# Shaping a minibinder for a UPF0235 protein

The surface this binder covers on UPF0235 protein DEO49_07915, from Sutterellaceae, is mostly loops, where prolines and a valine lie among charged side chains. The binder is a helical protein of 64 residues. All structures here are computer models, and the effects on binding are predicted from them rather than measured.

Target sequence: MKNKPEKNLGSGDCRTTTTPAWLSQSEDGAFYVLVHAQPGAKKDRVSGEFNSRLKIALAAPPVDGKANAALQKFLSKRLGVAKSAVTLASGETMRDKRLRISGVTAEQLIGLLSGEP

Starting binder: SPENEAEEEAILALLSPEERRIFEVMAKPYMAWGYTPAEIYELFLELSPEEKRRIYEEYKHYLQ

Predicted structure:
């Protein structure tokens, strides 16, 4: 066993981000991202964190899967992956959702999704 | 819930008849996703008149 992530061995540059509560990794190398969706916004954007979830505003209504599709499109475009790489794991009719995202690294997810506006 | 109904009624009393129709149409799908009337009202206040008209046309079937 080489190094454990909890050893905190950062003797060099300490600008690395900590793993956000909304991010975890599955055994197959994909990631789970916890989201608090806010449909009916003026624009799609990451608007911070809420209850340890990534808060995402969506310019789509909470009807007929439109908000879910907008969320998938927004994230796939922002991360540079195919729409099929972003799938809804749970929360189809709820604001609190769990997404499965593949084809990216943890650094890409954190860098692209956890920035404050 | 009785609290949501009272809150919605209070909000509707603040709106013109046209805005009331639009708000009622908007509120139904949002409340199904667990929004409170106050949360919906905050979103409603940020809408332009054009955006309110588009919401009404898109959502009007939720009253019937």
């Amino acid at each position: 066993m080489k190094n454990k992530p909890e050893k905190n061995l950062g003797s060099g540059d300490c600008r690395t981000t900590t793993t956000p509560a909304w991010l975890s990794q599955s055994e197959d190398g994909a990631f789970y991202v916890l989201v608090h969706a806010q449909p009916g916004a003026k624009k799609d954007r990451v608007s911070g964190e809420f209850n340890s979830r990534l808060k995402i505003a969506l310019a789509a209504p909470p009807v007929d899967g439109k908000a879910n599709a907008a969320l998938q499109k927004f994230l796939s475009k922002r991360l540079g992956v195919a729409k099929s790489a972003v799938t809804l794991a749970s929360g189809e009719t709820m604001r609190d959702k769990r997404l499965r995202i593949s084809g990216v690294t943890a650094e890409q997810l954190i860098g692209l999704l956890s920035g404050e506006p | 819930s009785p609290e949501n109904e009272a809150e919605e009624e209070a909000i509707l009393a603040l709106l013109s008849p046209e805005e009331r129709r639009i708000f009622e149409v908007m509120a139904k799908p949002y409340m199904a996703w667990g929004y409170t009337p106050a949360e919906i009202y905050e979103l409603f206040l940020e809408l332009s008149p054009e955006e309110k008209r588009r919401i009404y046309e898109e959502y009007k079937h939720y009253l019937q």

Each candidate is built on the best design so far, the baseline, and compared with it.

## 1. Position 35

Binder Tyr35, in a loop, rests against target Pro39 and Arg95. Does changing tyrosine 35 to threonine tighten predicted binding?

No, it loosens it, and no reliable pose emerges. Threonine may be too short and polar to cover that patch.

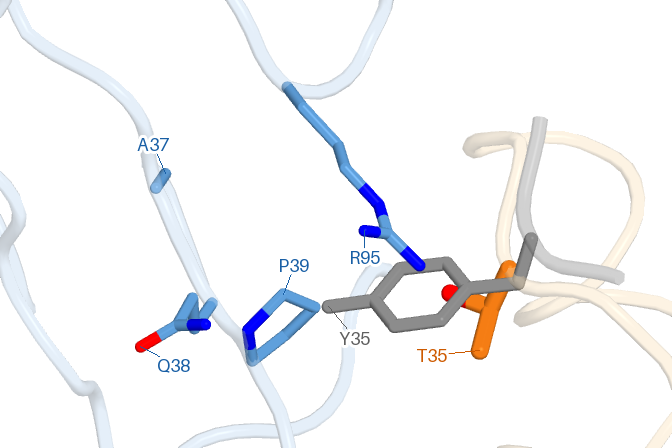
Tyrosine 35 (gray) to threonine (orange), with target residues including Pro39 and Arg95 in blue. The close-ups each come from a single predicted structure, whose polar contacts are dashed; only those that persist from model to model count as bonds in the text.

## 2. Positions 33, 35 and 39

This candidate changes tryptophan 33 to threonine, tyrosine 35 to glycine and glutamate 39 to aspartate. The tryptophan nestles among target Pro39, Pro62, Ala67, Thr93, Met94, Arg95 and Lys97. The tyrosine covers target Pro39 and Arg95, and the glutamate pairs with that arginine. Is predicted affinity lost?

Yes, it is, and the binder's placement becomes uncertain. Shrinking all three probably strips away packing, though their effects cannot be separated.

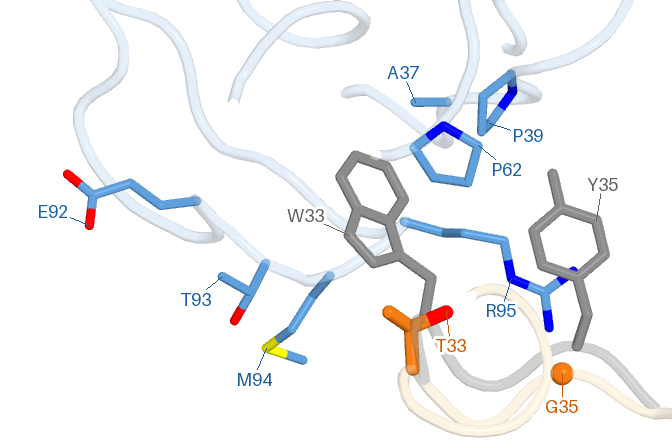
Tryptophan 33 to threonine and tyrosine 35 to glycine, overlaid on the earlier pose near target Pro39, Pro62 and Arg95.

## 3. Positions 6, 35 and 46

Here we change alanine 6 to arginine, tyrosine 35 to leucine and glutamate 46 to aspartate. The alanine has no lasting contact, the tyrosine meets target Pro39 and Arg95, and the glutamate's backbone hydrogen-bonds to target Lys42. True or false: predicted binding weakens?

False; it is far tighter, and all three changes enter the baseline. Leu35 and Asp46 keep their predecessors' contacts, while Arg6 finds no steady partner. Binder Trp33 gains a backbone-to-backbone hydrogen bond with target Arg95, binder Gly34 loses its bond to that arginine, and binder Glu51 gains a salt bridge with target Lys42. Leucine may let the loop settle better, but no change is tested alone.

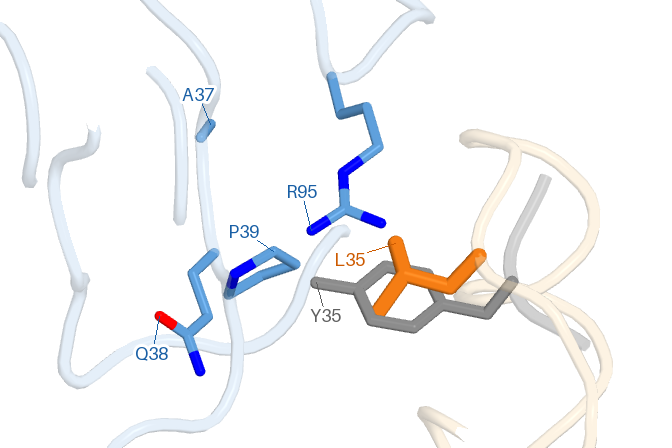
Tyrosine 35 to leucine, beside target Pro39 and Arg95.

## 4. Positions 35 and 39

Binder Leu35 lies against target Pro39 and Arg95, and binder Glu39 pairs with that arginine. Leucine 35 to tyrosine with glutamate 39 to tyrosine: keep or toss?

Toss; predicted binding is far worse, with no dependable pose. Losing the charge pair while crowding in two rings could explain it.

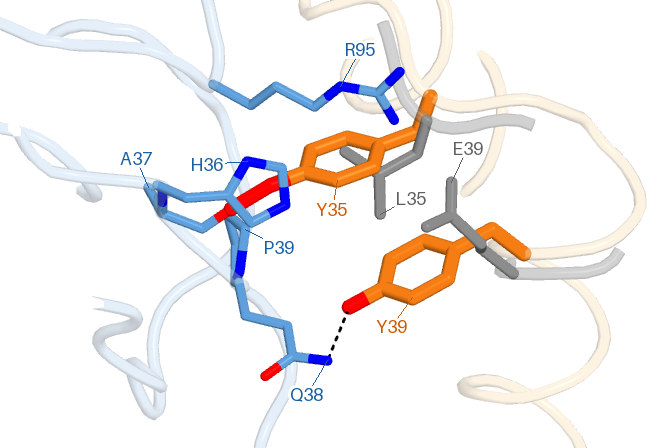
Leucine 35 and glutamate 39, each changed to tyrosine, near target Pro39 and Arg95.

## 5. Positions 30, 32 and 39

Consider tyrosine 30 to tryptophan, alanine 32 to serine and glutamate 39 to aspartate. The tyrosine, on helix 2, spans target Pro39, Gly40, Pro61 and Pro62. The alanine grazes target Thr93, and the glutamate pairs with target Arg95. Is this an upgrade?

No, it is a large predicted downgrade, and the model cannot place the binder reliably. Tryptophan may be too bulky here, or aspartate too short for the salt bridge.

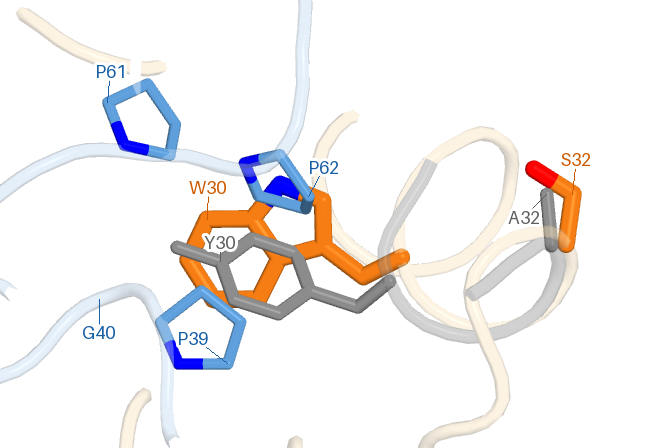
Tyrosine 30 to tryptophan and alanine 32 to serine, overlaid on the earlier pose by target Pro39, Pro61 and Pro62.

## 6. Positions 29 and 35

Binder Pro29, on helix 2, touches target Pro62 and Val63, while binder Leu35 covers target Pro39 and Arg95. What happens if we change proline 29 to tyrosine and leucine 35 to aspartate?

Predicted binding gets much weaker, and the contacts are unresolved. Although an arginine is nearby, aspartate probably cannot replace leucine's nonpolar packing. The new ring may also fit poorly.

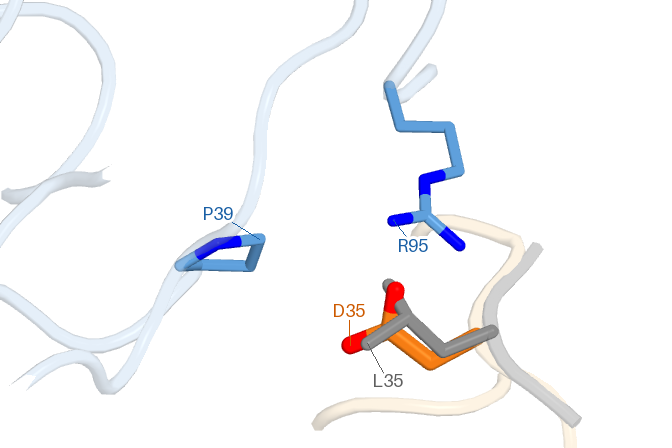
Leucine 35 to aspartate, overlaid on the earlier pose beside target Pro39 and Arg95.

## 7. Positions 30 and 59

Binder Tyr30 spans the target's prolines and Gly40, and binder Tyr59, on helix 4, leans on target Pro61 and Val63. With tyrosine 30 to asparagine and tyrosine 59 to leucine, is the candidate expected to bind more tightly?

No, much less tightly, and no convincing pose appears. Removing both rings plausibly uncovers the prolines, which pack well against aromatic faces.

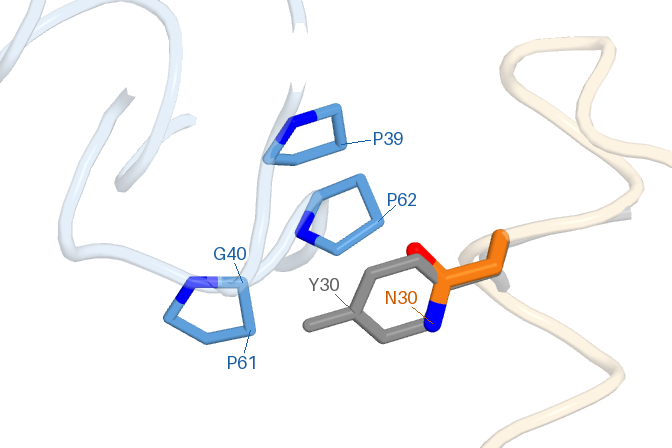
Tyrosine 30 to asparagine, overlaid on the earlier pose near target Pro39, Pro61 and Pro62.

## 8. Position 29

Binder Pro29 sits against target Pro62 and Val63. Does proline 29 to valine cost predicted affinity?

Yes, a great deal, and the pose is uncertain. Both residues are small and nonpolar, and the contacts do not explain the drop.

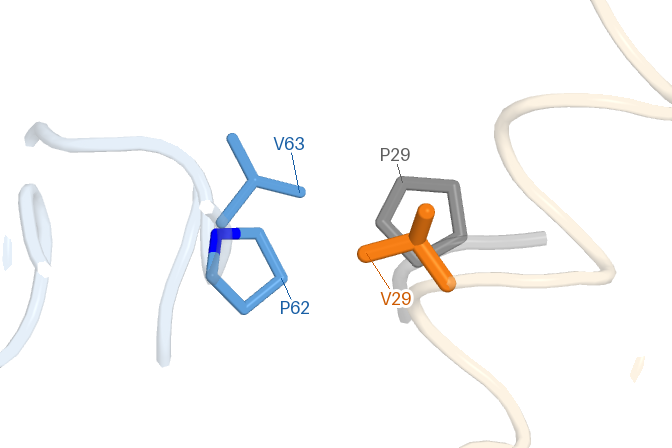
Proline 29 to valine, beside target Pro62 and Val63.

## 9. Positions 33, 43 and 46

Take tryptophan 33 to histidine, leucine 43 to glutamine and aspartate 46 to phenylalanine. The tryptophan sits between target Pro39, Pro62 and the Thr93 to Lys97 stretch. The leucine brushes target Pro39 and Gly40, and the aspartate's backbone bonds to target Lys42. True or false: modelled binding is less tight?

True, by a wide margin, with no trustworthy pose. Histidine probably cannot fill tryptophan's space, though the other changes may contribute.

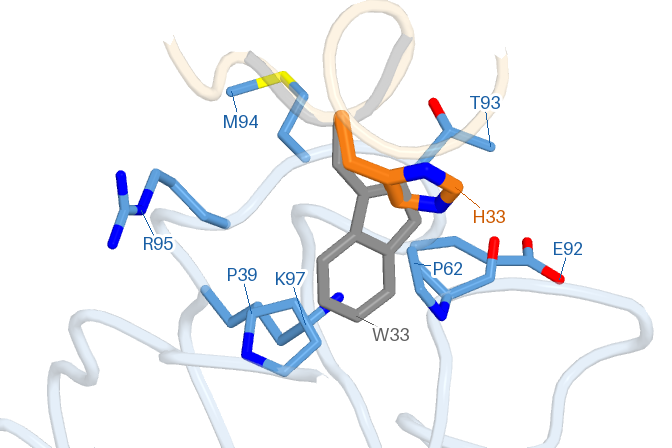
Tryptophan 33 to histidine, overlaid on the earlier pose among target Pro39, Pro62, Met94 and Arg95.

## 10. Positions 29 and 47

Binder Pro29 meets target Pro62 and Val63, while Leu47, in a binder loop, has no steady partner. Proline 29 to lysine with leucine 47 to phenylalanine: keep or toss?

Toss; computed binding worsens sharply, leaving the arrangement unclear. A charge beside nonpolar target Val63 may be costly, but phenylalanine could share the blame.

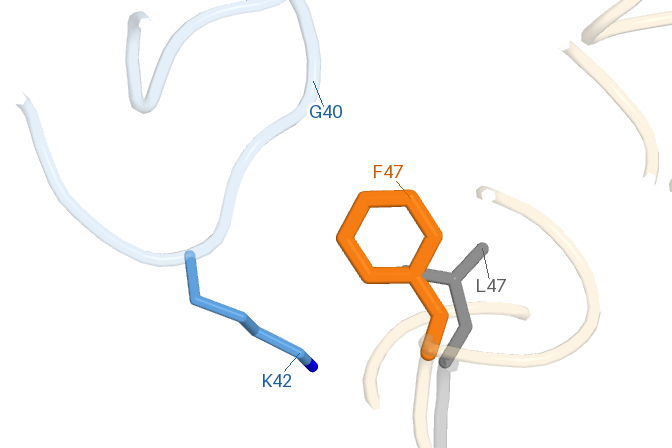
Leucine 47 to phenylalanine, overlaid on the earlier pose near target Gly40 and Lys42.

## 11. Positions 29 and 43

Binder Pro29 contacts target Pro62 and Val63, and binder Leu43, on helix 3, skims target Pro39 and Gly40. Is proline 29 to isoleucine with leucine 43 to isoleucine an upgrade?

Yes, a predicted upgrade, and both join the baseline. Ile29 packs against target Val63 alone, and Ile43 keeps the same light touch. These contacts explain neither the gain nor why the similar valine fares so differently at 29. Either change could be responsible.

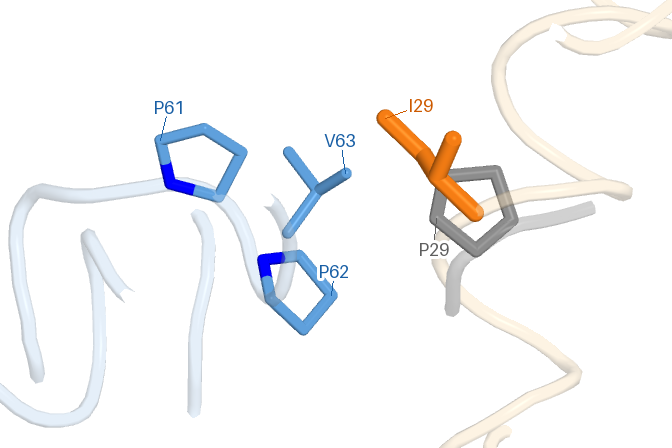
Proline 29 to isoleucine, beside target Pro61, Pro62 and Val63.

## 12. Positions 29 and 35

Binder Ile29 rests on target Val63, and binder Leu35 on target Pro39 and Arg95. What happens with isoleucine 29 to lysine and leucine 35 to tyrosine?

Binding is predicted to weaken greatly, and no pose is secure. Lysine may again suit its nonpolar neighbor poorly, and tyrosine may fit the loop less well than leucine.

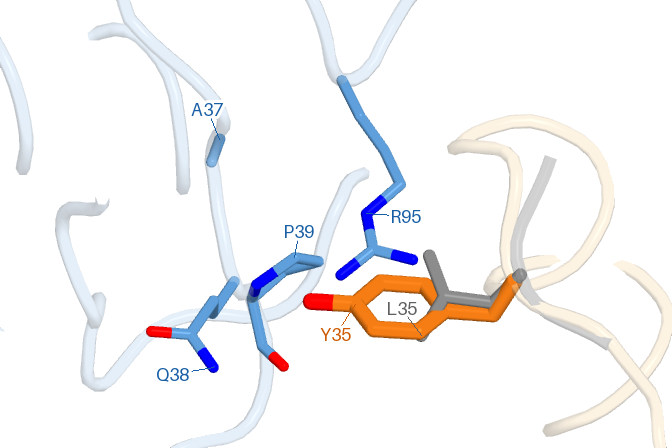
Leucine 35 to tyrosine, overlaid on the earlier pose by target Pro39 and Arg95.

## 13. Position 47

Binder Leu47 makes no consistent target contact. Is leucine 47 to lysine expected to give tighter binding than the baseline?

Yes, tighter, and the change is carried forward. Lys47 hydrogen-bonds to the backbone of target Gly40. Its long, amine-tipped side chain likely supplies an anchor that leucine cannot.

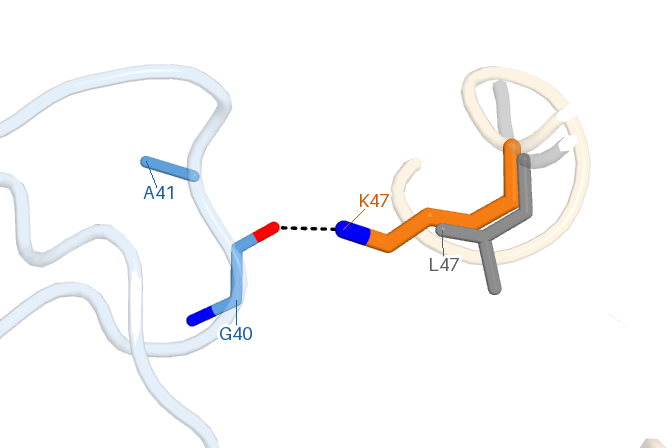
Leucine 47 to lysine, beside target Gly40 and Ala41.

## 14. Positions 30 and 59

Binder Tyr30 covers target Pro39, Gly40, Pro61 and Pro62. Binder Tyr59 touches target Pro61 and Val63 and now hydrogen-bonds to target Lys66. Does tyrosine 30 to isoleucine with tyrosine 59 to phenylalanine lose predicted affinity?

Yes, heavily, and the binder's position is in doubt. Isoleucine lacks the flat ring and phenylalanine the hydroxyl; either loss could matter.

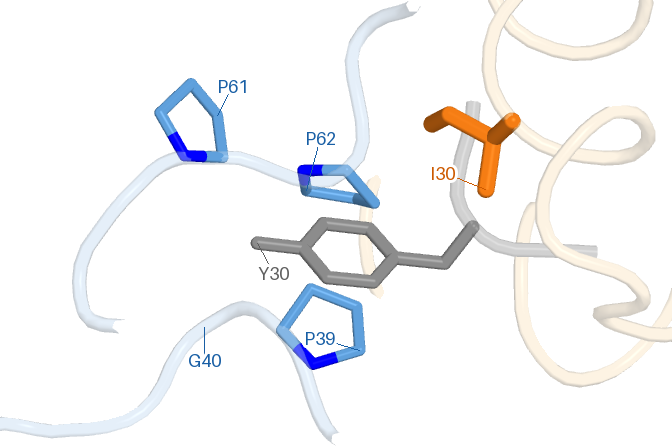
Tyrosine 30 to isoleucine, near target Pro39, Pro61 and Pro62.

## 15. Positions 5 and 41

Neither binder Glu5, on helix 1, nor Tyr41, on helix 3, steadily touches the target. True or false: glutamate 5 to arginine with tyrosine 41 to phenylalanine weakens predicted binding?

False; it is roughly equal, and the baseline stands. The replacements also find no lasting partner, which probably explains the tie.

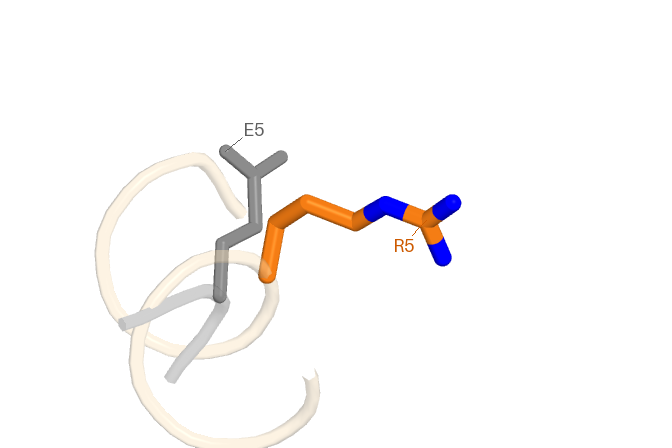
Glutamate 5 to arginine, with no target residue close enough to draw.

## 16. Positions 5 and 24

Binder Glu24, on helix 2, lacks a stable target contact, as does Glu5. Glutamate 5 to arginine with glutamate 24 to lysine: keep or toss?

Either, since predicted binding is about the same; the baseline stays. Neither new residue engages the target, so these charge reversals seem to matter little.

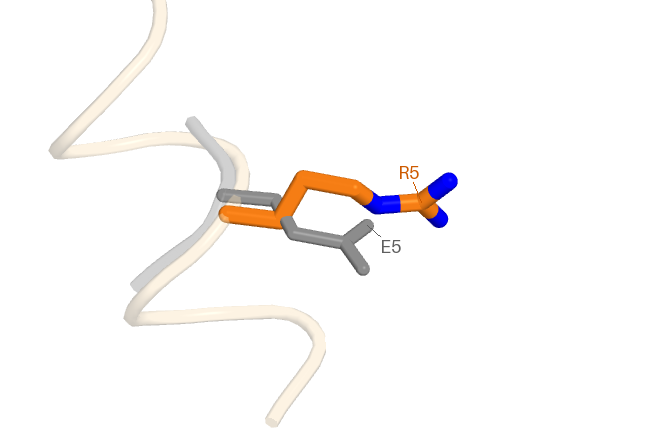
Glutamate 5 to arginine, with no target residue in drawing range.

## What this target wants

Candidate 13 is the best overall, with far better predicted binding than the start. It carries the new residues Arg6, Ile29, Leu35, Ile43, Asp46 and Lys47.

Final binder: SPENEREEEAILALLSPEERRIFEVMAKIYMAWGLTPAEIYEIFLDKSPEEKRRIYEEYKHYLQ

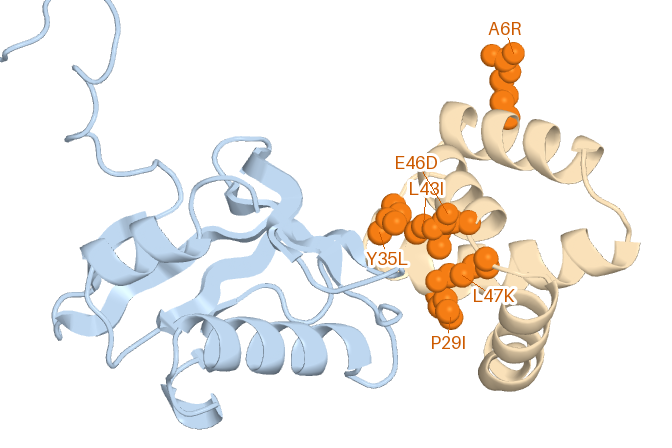
The final complex, with the target pale blue, the binder pale orange and the changed side chains as orange spheres.

The predictions favor an aromatic center: binder Trp33 between the target's prolines and its Thr93 to Lys97 stretch, binder Tyr30 across those prolines, and binder Tyr59 and Tyr62 against target Val63. Beside it they favor nonpolar side chains, with leucine at binder position 35 and isoleucines at 29 and 43, although these appear only in combined changes.

Polar partners complete the modelled interface. Binder Glu39, Asp46 and Glu58 form salt bridges with target Arg95, Lys42 and Lys66, respectively. Binder Lys47, Tyr59 and Tyr62 hydrogen-bond to target Gly40, Lys66 and Asp64, and lysine 47 is the only gain traced to a single change.

The predictions disfavor threonine at binder position 35 and valine alone at 29. They also disfavor combinations that replace Tyr30, Trp33, Glu39 or Tyr59 of the binder, or put a charge at 29 or 35. The changes tried at 5, 24 and 41, outside the interface, make little predicted difference.